The starting design was an antibody Fv directed at a CSD domain-containing protein from Schitoviridae.

Target: MTQPQNGTVTWFSKVKGYGFAKVEGIEGDVMVHQSVIAMDGYRFLKPNQEITIVGTEQTDRGLRAVKVEV

Starting Fv: VH: QVQLVQSGAEVKKPGASVKVSCKASGYTFTDYIIHWVRQAPGQGLEWMGRIKTDDGDTKYAPRLQDRVTMTRDTSTSTVYMELSSLRSEDTAVYYCARGDSVPRYYWGQGTTVTVSS VL: DVVMTQSPLSLPVTLGQPASISCKSSQSLLDEFGINLLNWFQQRPGQSPRRLIYWASNRDSGVPDRFSGSGSGTDFTLKISRVEAEDVGVYYCMQDKEVPYTFGQGTRLEIK

Folding the sequences together gives this model.
């Protein structure tokens, strides 16, 4: 089972609809797209916001979060 | 610190094969994809392919597909690129690279492969 | 294959002046998330390449803010607001949307 990981948002662009977070146990930042954020309404994150990453996946362009809980 | 350290320079004859290694350190090897890119003397960059280090899945440039093989060994955190049926036009510097969208893109130091008769 | 066309191929610039490099792709580089999968790399003489910009406009870690990227779809631009001596090298755009991933021909930047 995929264990949730603690993450801290580095930056997020409301206009671009994505951002990045530092995640425990992962060397580089993990991409967070607004579509994987489990929240109601307009989905965005703030710098230094603490989040929970539930799963990551390798892509040809780096690691991407599968699901993010706030 | 993240490092990608490649094997040393090679001189080969046409028709031979070469296998270049790329040893990764400073991060969890199976979290990131490794790309291979080559550069012939005085020329631009050519993407050769990439390997997913978690499951070994590969994608190759179609014009090299019949001659290139990429593998990885998770126990040594090492990726290999093998190019067979070498020709003089395969003379190049071969780079491995860890593709990461943030914060950095890491490259190996390059491996010079010279193919001459 | 997606063809990446850079212009100019040779770019002599006076120190301290701006520089601009164009990259055009034969197909749209927008993915399903609205992300432009276009990267800019710098290669200084005798060195491995270094990524400057990812996803058209985001600077990589440690890249000076005098470098900026813009554009969308098929037309992209790298700008250097004030060229410094250390900026000498070859600049490549690269798309990583469609296999095979492809680079532009390179733009050689020199101080005149």
């Amino acid at each position: 089972m995929t264990q949730p990981q603690n993450g801290t948002v580095t930056w997020f662009s409301k206009v671009k609809g994505y951002g990045f977070a530092k995640v425990e146990g992962i060397e580089g930042d993990v991409m967070v797209h607004q579509s994987v954020i489990a929240m109601d309404g307009y989905r965005f994150l703030k710098p230094n916001q603490e989040i929970t990453i539930v799963g990551t996946e390798q892509t040809d362009r780096g690691l991407r979060a599968v699901k993010v809980e706030v | 610190q993240v490092q990608l350290v490649q094997s040393g320079a090679e001189v080969k004859k046409p028709g031979a094969s070469v296998k270049v290694s790329c040893k990764a350190s400073g991060y969890t090897f199976t979290d990131y994809i490794i790309h291979w890119v080559r550069q012939a003397p005085g020329q631009g960059l050519e993407w050769m392919g990439r390997i997913k280090t978690d499951d070994g899945d590969t994608k190759y440039a179609p014009r090299l597909q019949d001659r290139v093989t990429m593998t990885r060994d998770t126990s040594t955190s090492t990726v290999y690129m093998e190019l067979s049926s070498l020709r003089s036009e395969d003379t190049a510097v071969y780079y491995c690279a860890r593709g990461d969208s943030v914060p950095r893109y890491y490259w190996g130091q390059g491996t010079t492969v010279t193919v001459s008769s | 294959d997606v063809v990446m066309t850079q212009s100019p191929l040779s770019l002599p610039v006076t120190l301290g002046q701006p520089a601009s490099i164009s990259c055009k792709s034969s197909q749209s580089l927008l993915d399903e998330f609205g992300i432009n999968l276009l990267n800019w790399f710098q290669q200084r003489p005798g060195q491995s390449p270094r990524r400057l910009i990812y996803w058209a406009s985001n600077r990589d870690s440690g890249v000076p803010d005098r470098f900026s990227g813009s554009g969308s779809g098929t037309d992209f631009t790298l700008k250097i607001s004030r060229v410094e001596a250390e900026d000498v090298g070859v600049y490549y755009c690269m798309q990583d949307k469609e296999v095979p991933y492809t680079f532009g021909q390179g733009t050689r930047l020199e101080i005149k």

Antibody residues carry H: or L: for the heavy or light chain, target residues have no prefix, and numbering is sequential along each chain. The heavy chain gripped two target loops, around Glu27 and Asp60, while CDR-H3 and CDR-L2 covered an aromatic patch of Trp11, Tyr18 and Phe20. All structures and outcomes here were computed, not measured. Each mutant was built on and compared with the reference, the best design up to that point.

## Mutant 1

H:Val102Phe raised predicted affinity and was kept. In CDR-H3, valine had rested against Phe20 and Asp29. Phenylalanine lost the Asp29 packing but retained the backbone hydrogen bond to it, and its ring probably suited Phe20 better. Elsewhere, H:Lys52 gained a hydrogen bond to the Gln58 backbone.

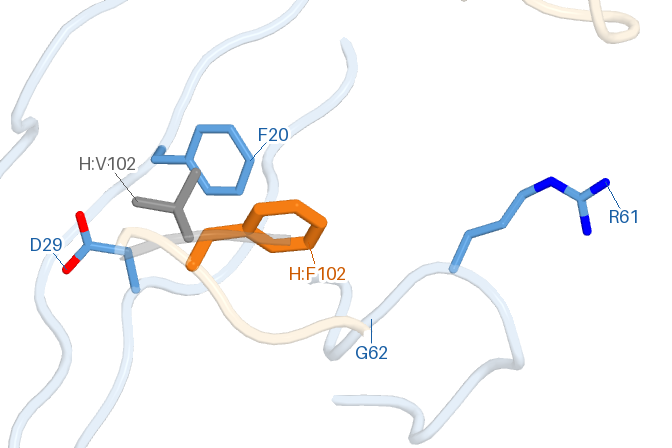
H:Val102Phe near Phe20 and Asp29, with the old side chain gray, the new one orange and target residues blue. The close-ups each come from a single predicted structure, whose polar contacts are dashed; a bond that most other predictions lack is treated as absent in the text.

## Mutant 2

With H:Tyr32Lys and L:Phe33Leu, predicted affinity was higher, and both were carried forward. In CDR-H1, tyrosine had touched Leu63 and bonded to the Gly28 backbone; lysine instead engaged Glu27 through its carboxylate and backbone. In CDR-L1, leucine preserved the contact with His33. Neither substitution could be credited alone.

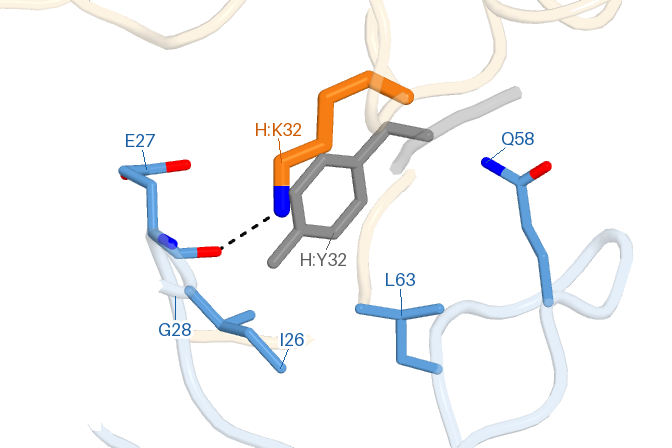
H:Tyr32Lys with Glu27, Gly28 and Leu63.

## Mutant 3

H:Ile33Val with L:Asn58Asp left predicted affinity about the same, so the reference stood. The smaller valine in CDR-H1 still reached Gln58 and Asp60. In CDR-L2, aspartate formed a salt bridge with Lys16 and held on to Tyr18 but lost Trp11, perhaps an even trade.

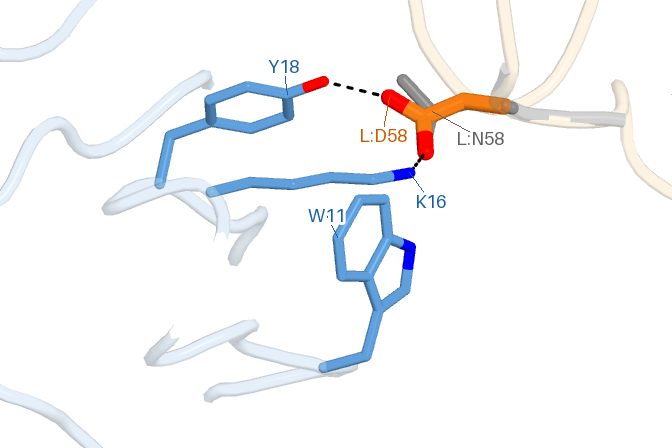
L:Asn58Asp among Trp11, Lys16 and Tyr18.

## Mutant 4

Combining H:Lys32Tyr, H:Ile33Ala and H:Lys52Leu gave far lower predicted affinity. Tyrosine exchanged the Glu27 bonds for contact with Leu63, and alanine replaced packing against Gln58 and Asp60 with a backbone hydrogen bond to Gln58. In CDR-H2, leucine leaned on Gln58, which lysine had only grazed. The whole pose shifted, making blame hard to assign.

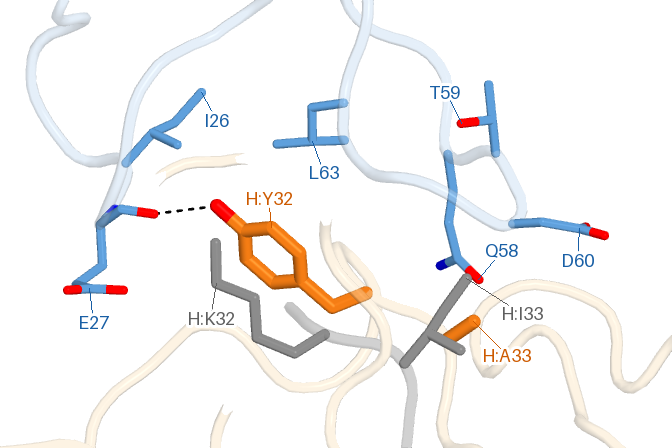
H:Lys32Tyr and H:Ile33Ala near Glu27, Gln58, Asp60 and Leu63.

## Mutant 5

H:Arg98Thr plus L:Tyr101Phe lowered predicted affinity. Threonine in CDR-H3 could not replace arginine's salt bridge to Glu27, and phenylalanine in CDR-L3, lacking the hydroxyl, lost both the hydrogen bond and the packing with Asp60. Each acidic loop thus lost a partner, and either loss could explain the result.

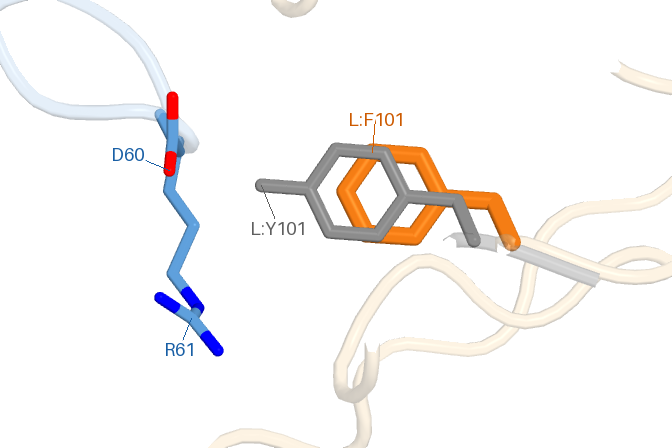
L:Tyr101Phe beside Asp60 and Arg61.

## Mutant 6

After H:Lys59Ser and H:Ser101Thr, predicted affinity was essentially unchanged, and neither was kept. Serine removed a CDR-H2 salt bridge to Asp60, suggesting that this bridge was dispensable. In CDR-H3, threonine made only glancing contact, like the serine before it.

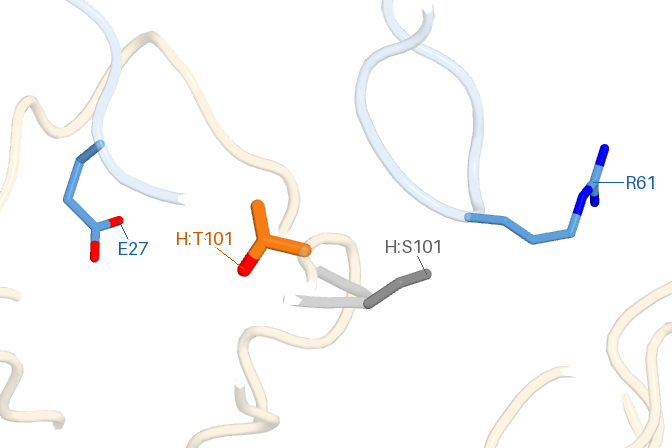
H:Ser101Thr with Glu27 and Arg61.

## Mutant 7

H:Lys52Leu together with L:Asn58Ile made predicted affinity much lower. No reliable pose emerged, so the new contacts could not be read. Isoleucine cannot reproduce asparagine's side-chain hydrogen bonds to Lys16 and Tyr18, a plausible cost, but H:Leu52 had now appeared in two steep declines.

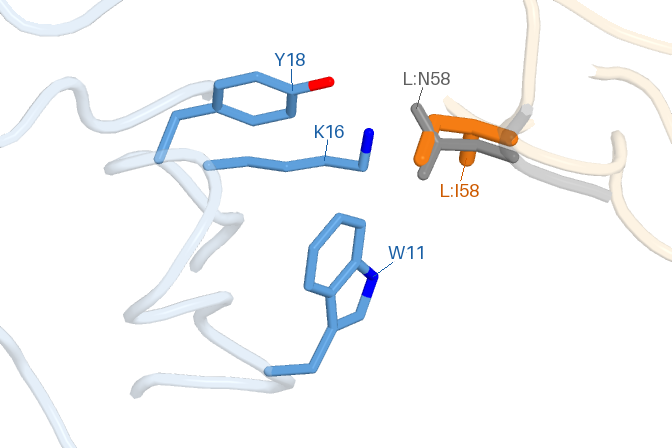
L:Asn58Ile with Trp11, Lys16 and Tyr18.

## Mutant 8

H:Ile33Leu, H:Asp54Gly and H:Asp100Glu gave similar predicted affinity and were not retained. Leucine kept the Asp60 contact but lost Gln58. The two aspartates, in CDR-H2 and CDR-H3, had only brushed the target, so there was probably little to lose by replacing them.

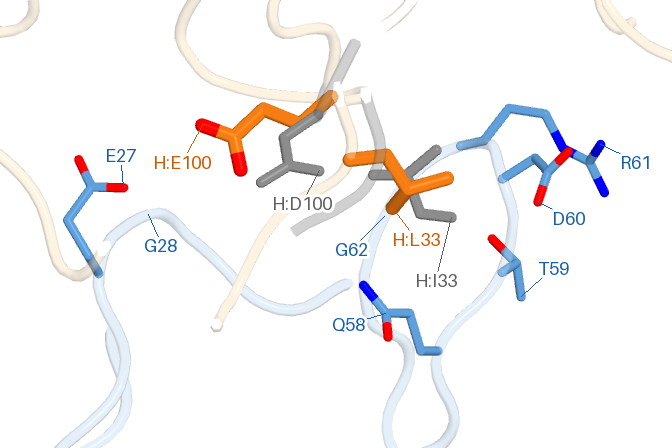
H:Ile33Leu and H:Asp100Glu near Gln58, Asp60, Arg61 and Gly62.

## Mutant 9

For H:Ser101Tyr, predicted affinity was lower. Serine had just skimmed Arg61, whereas tyrosine pressed against Phe20, Met31 and the stretch from Arg61 to Leu63, and hydrogen-bonded to Thr59. These added contacts did not explain the decline, although the bulky ring may have crowded the site.

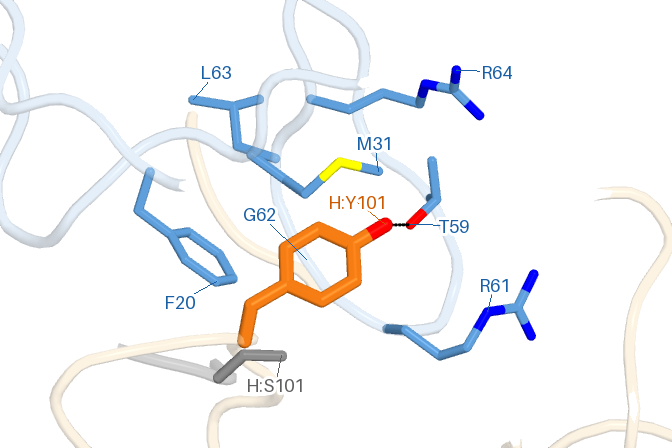
H:Ser101Tyr among Phe20, Met31, Thr59, Arg61 and Leu63.

## Mutant 10

The pair H:Tyr27Phe and L:Ser57Arg reduced predicted affinity. Either ring in CDR-H1 lay against Glu27, though H:Lys32 lost its bond to that residue's backbone. In CDR-L2, arginine gave up serine's hydrogen bond to Lys16 and brought a like charge near it, the likelier cause.

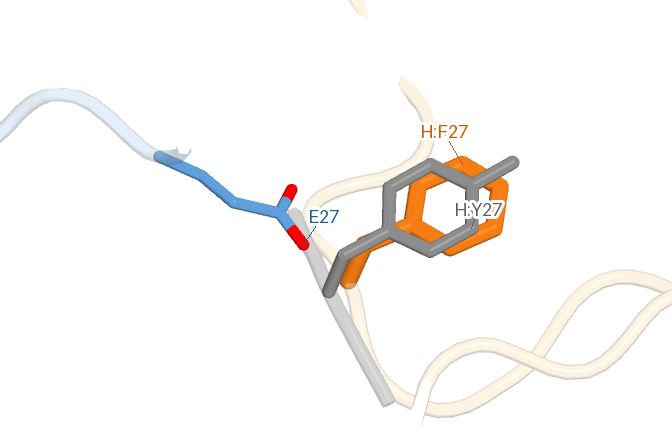
H:Tyr27Phe beside Glu27.

## Mutant 11

H:Lys32Tyr, H:Ile33Ala and H:Phe102Tyr gave higher predicted affinity, and this mutant became the reference. H:Tyr102 extended beyond Phe20 to Trp11 and Asp29, with a backbone hydrogen bond to the latter. H:Tyr32 traded Glu27 for a bond to the Gly28 backbone and contact with Gly62, while H:Ala33 again bonded to Gln58 through its backbone.

Mutant 4 shared the first two substitutions. The contrast suggested that H:Leu52 was harmful, that H:Tyr102 was helpful, or both.

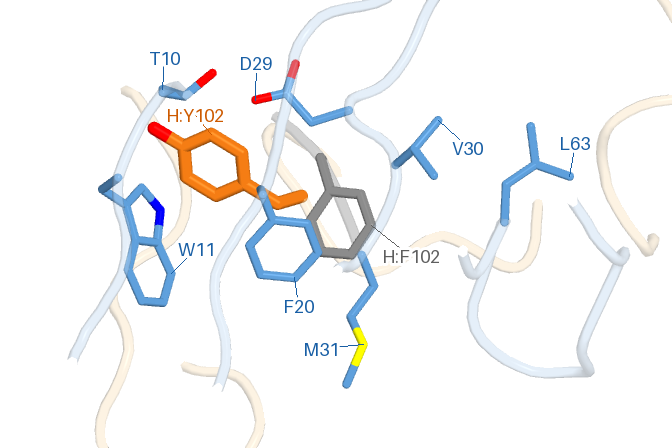
H:Phe102Tyr near Trp11, Phe20 and Asp29.

## Mutant 12

H:Gly99Met lowered predicted affinity. This CDR-H3 glycine had formed a backbone-to-backbone hydrogen bond with Gly62, while methionine only grazed that loop. Having no side chain probably allowed the close approach the bond required.

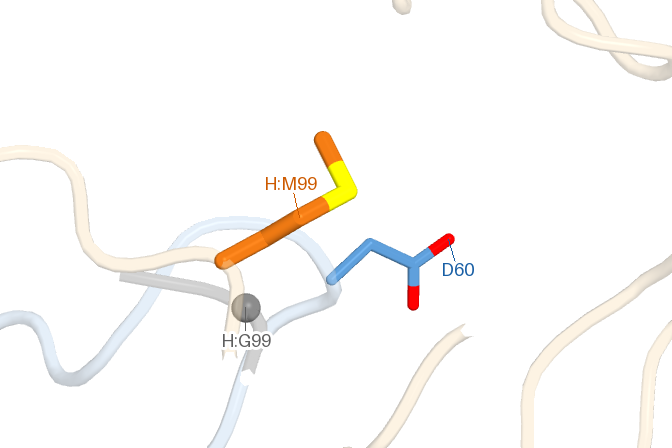
H:Gly99Met beside Asp60.

## Mutant 13

With H:Asp31Asn, H:Pro103Leu and L:Ser57Thr, predicted affinity was far lower. Asparagine in CDR-H1 still touched Leu63, and threonine still bonded to Lys16. Leucine in CDR-H3, however, lost proline's contact with Gly28, and neighbouring H:Tyr102 lost its Trp11 contact and its bond to Asp29. The rigid proline may have held this loop in shape.

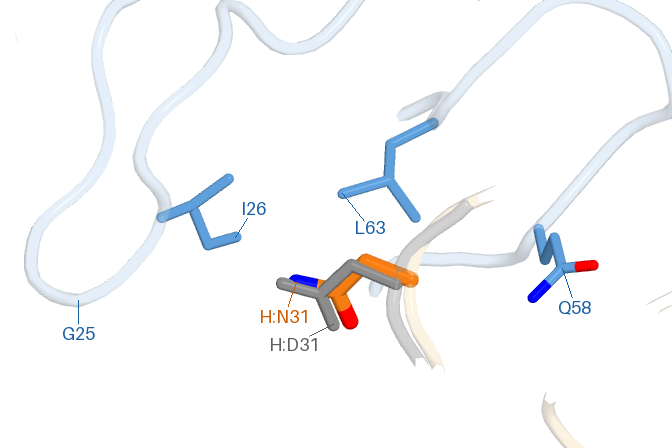
H:Asp31Asn near Ile26, Gln58 and Leu63.

## Mutant 14

H:Tyr102Phe, L:Leu33Pro and L:Tyr101Phe sharply lowered predicted affinity. H:Phe102 preserved tyrosine's contacts, which pointed toward the light chain. There, proline loosened the contact with His33 and may have distorted CDR-L1, while L:Phe101 still met Asp60 but could not hydrogen-bond to it.

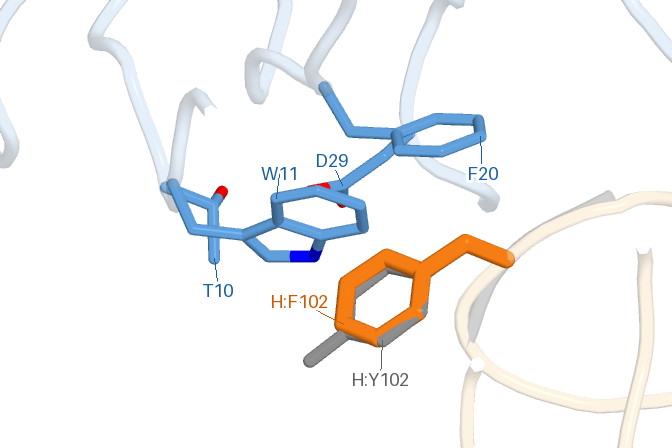
H:Tyr102Phe with Thr10, Trp11, Phe20 and Asp29.

## Mutant 15

H:Asp31Asn, H:Asp54Asn and H:Pro103Thr produced much lower predicted affinity. The asparagines maintained contact with Leu63 and Gln58, but threonine scarcely reached Gly28, and H:Tyr102 suffered the same losses as in mutant 13. This strengthened the case for proline, although both mutants also carried H:Asn31.

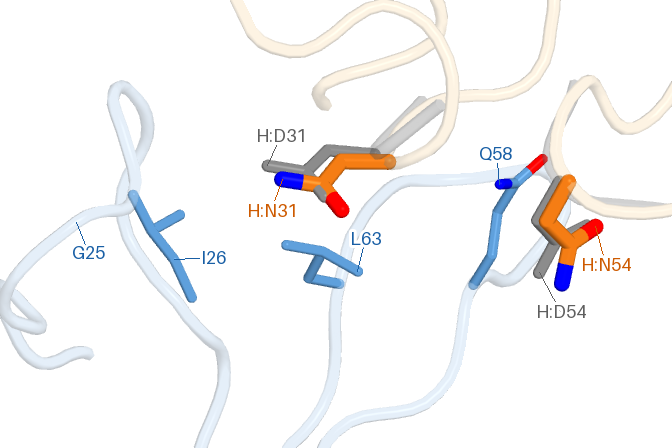
H:Asp31Asn and H:Asp54Asn near Gln58 and Leu63.

## Mutant 16

H:Tyr27Phe alone left predicted affinity about level and was not adopted. The ring lay against Glu27 with or without its hydroxyl. Although the reference had changed since mutant 10, this implicated L:Ser57Arg in that decline.

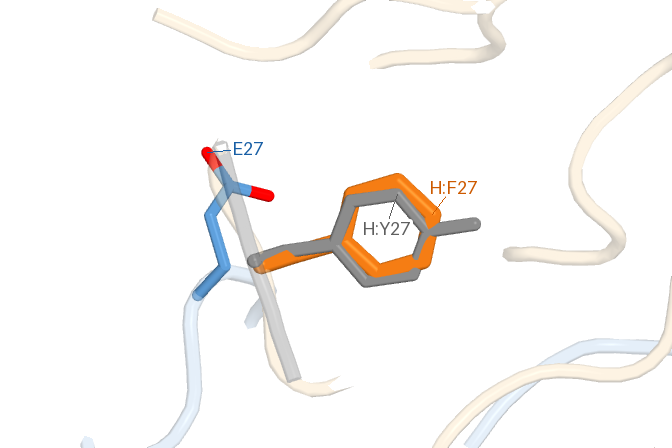
H:Tyr27Phe with Glu27.

## The best design and what the target favored

Mutant 11 was the best overall, with far higher predicted affinity than the start. Its net substitutions were H:Ile33Ala, H:Val102Tyr and L:Phe33Leu.

Final Fv: VH: QVQLVQSGAEVKKPGASVKVSCKASGYTFTDYAIHWVRQAPGQGLEWMGRIKTDDGDTKYAPRLQDRVTMTRDTSTSTVYMELSSLRSEDTAVYYCARGDSYPRYYWGQGTTVTVSS VL: DVVMTQSPLSLPVTLGQPASISCKSSQSLLDELGINLLNWFQQRPGQSPRRLIYWASNRDSGVPDRFSGSGSGTDFTLKISRVEAEDVGVYYCMQDKEVPYTFGQGTRLEIK

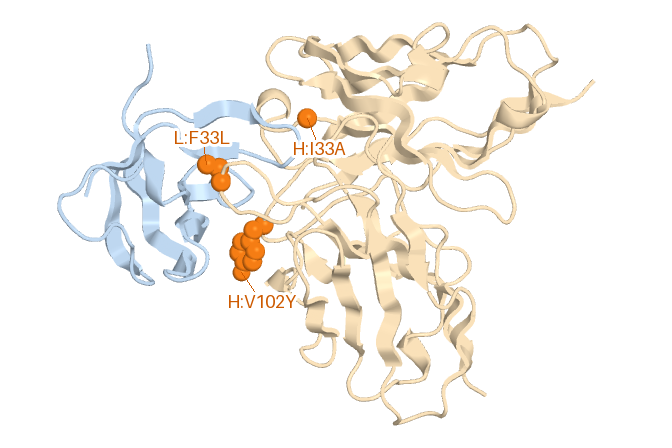
The final complex, with the target pale blue, the antibody pale orange and side chains that differ from the start as orange spheres.

At the aromatic patch, the predictions favored a ring at H:102 against Phe20 and Trp11, with L:Trp55 covering Tyr18, Phe20 and Met31. Compact polar side chains at L:57 and L:58 suited nearby Lys16. The acidic loops appeared to want positive charges and hydrogen-bond donors: H:Arg98 for Glu27, and H:Arg50 and L:Tyr101 for Asp60. In CDR-H3, the favored pattern was glycine at H:99, a small residue at H:101 and probably proline at H:103, whereas H:33 seemed to accept several aliphatic side chains.

The predictions argued against bulk at H:99 or H:101, even where it added contacts. Less certainly, because these substitutions came in combinations, they disfavored leucine at H:52, arginine at L:57, isoleucine at L:58, proline at L:33, and loss of H:Pro103 or the L:Tyr101 hydroxyl.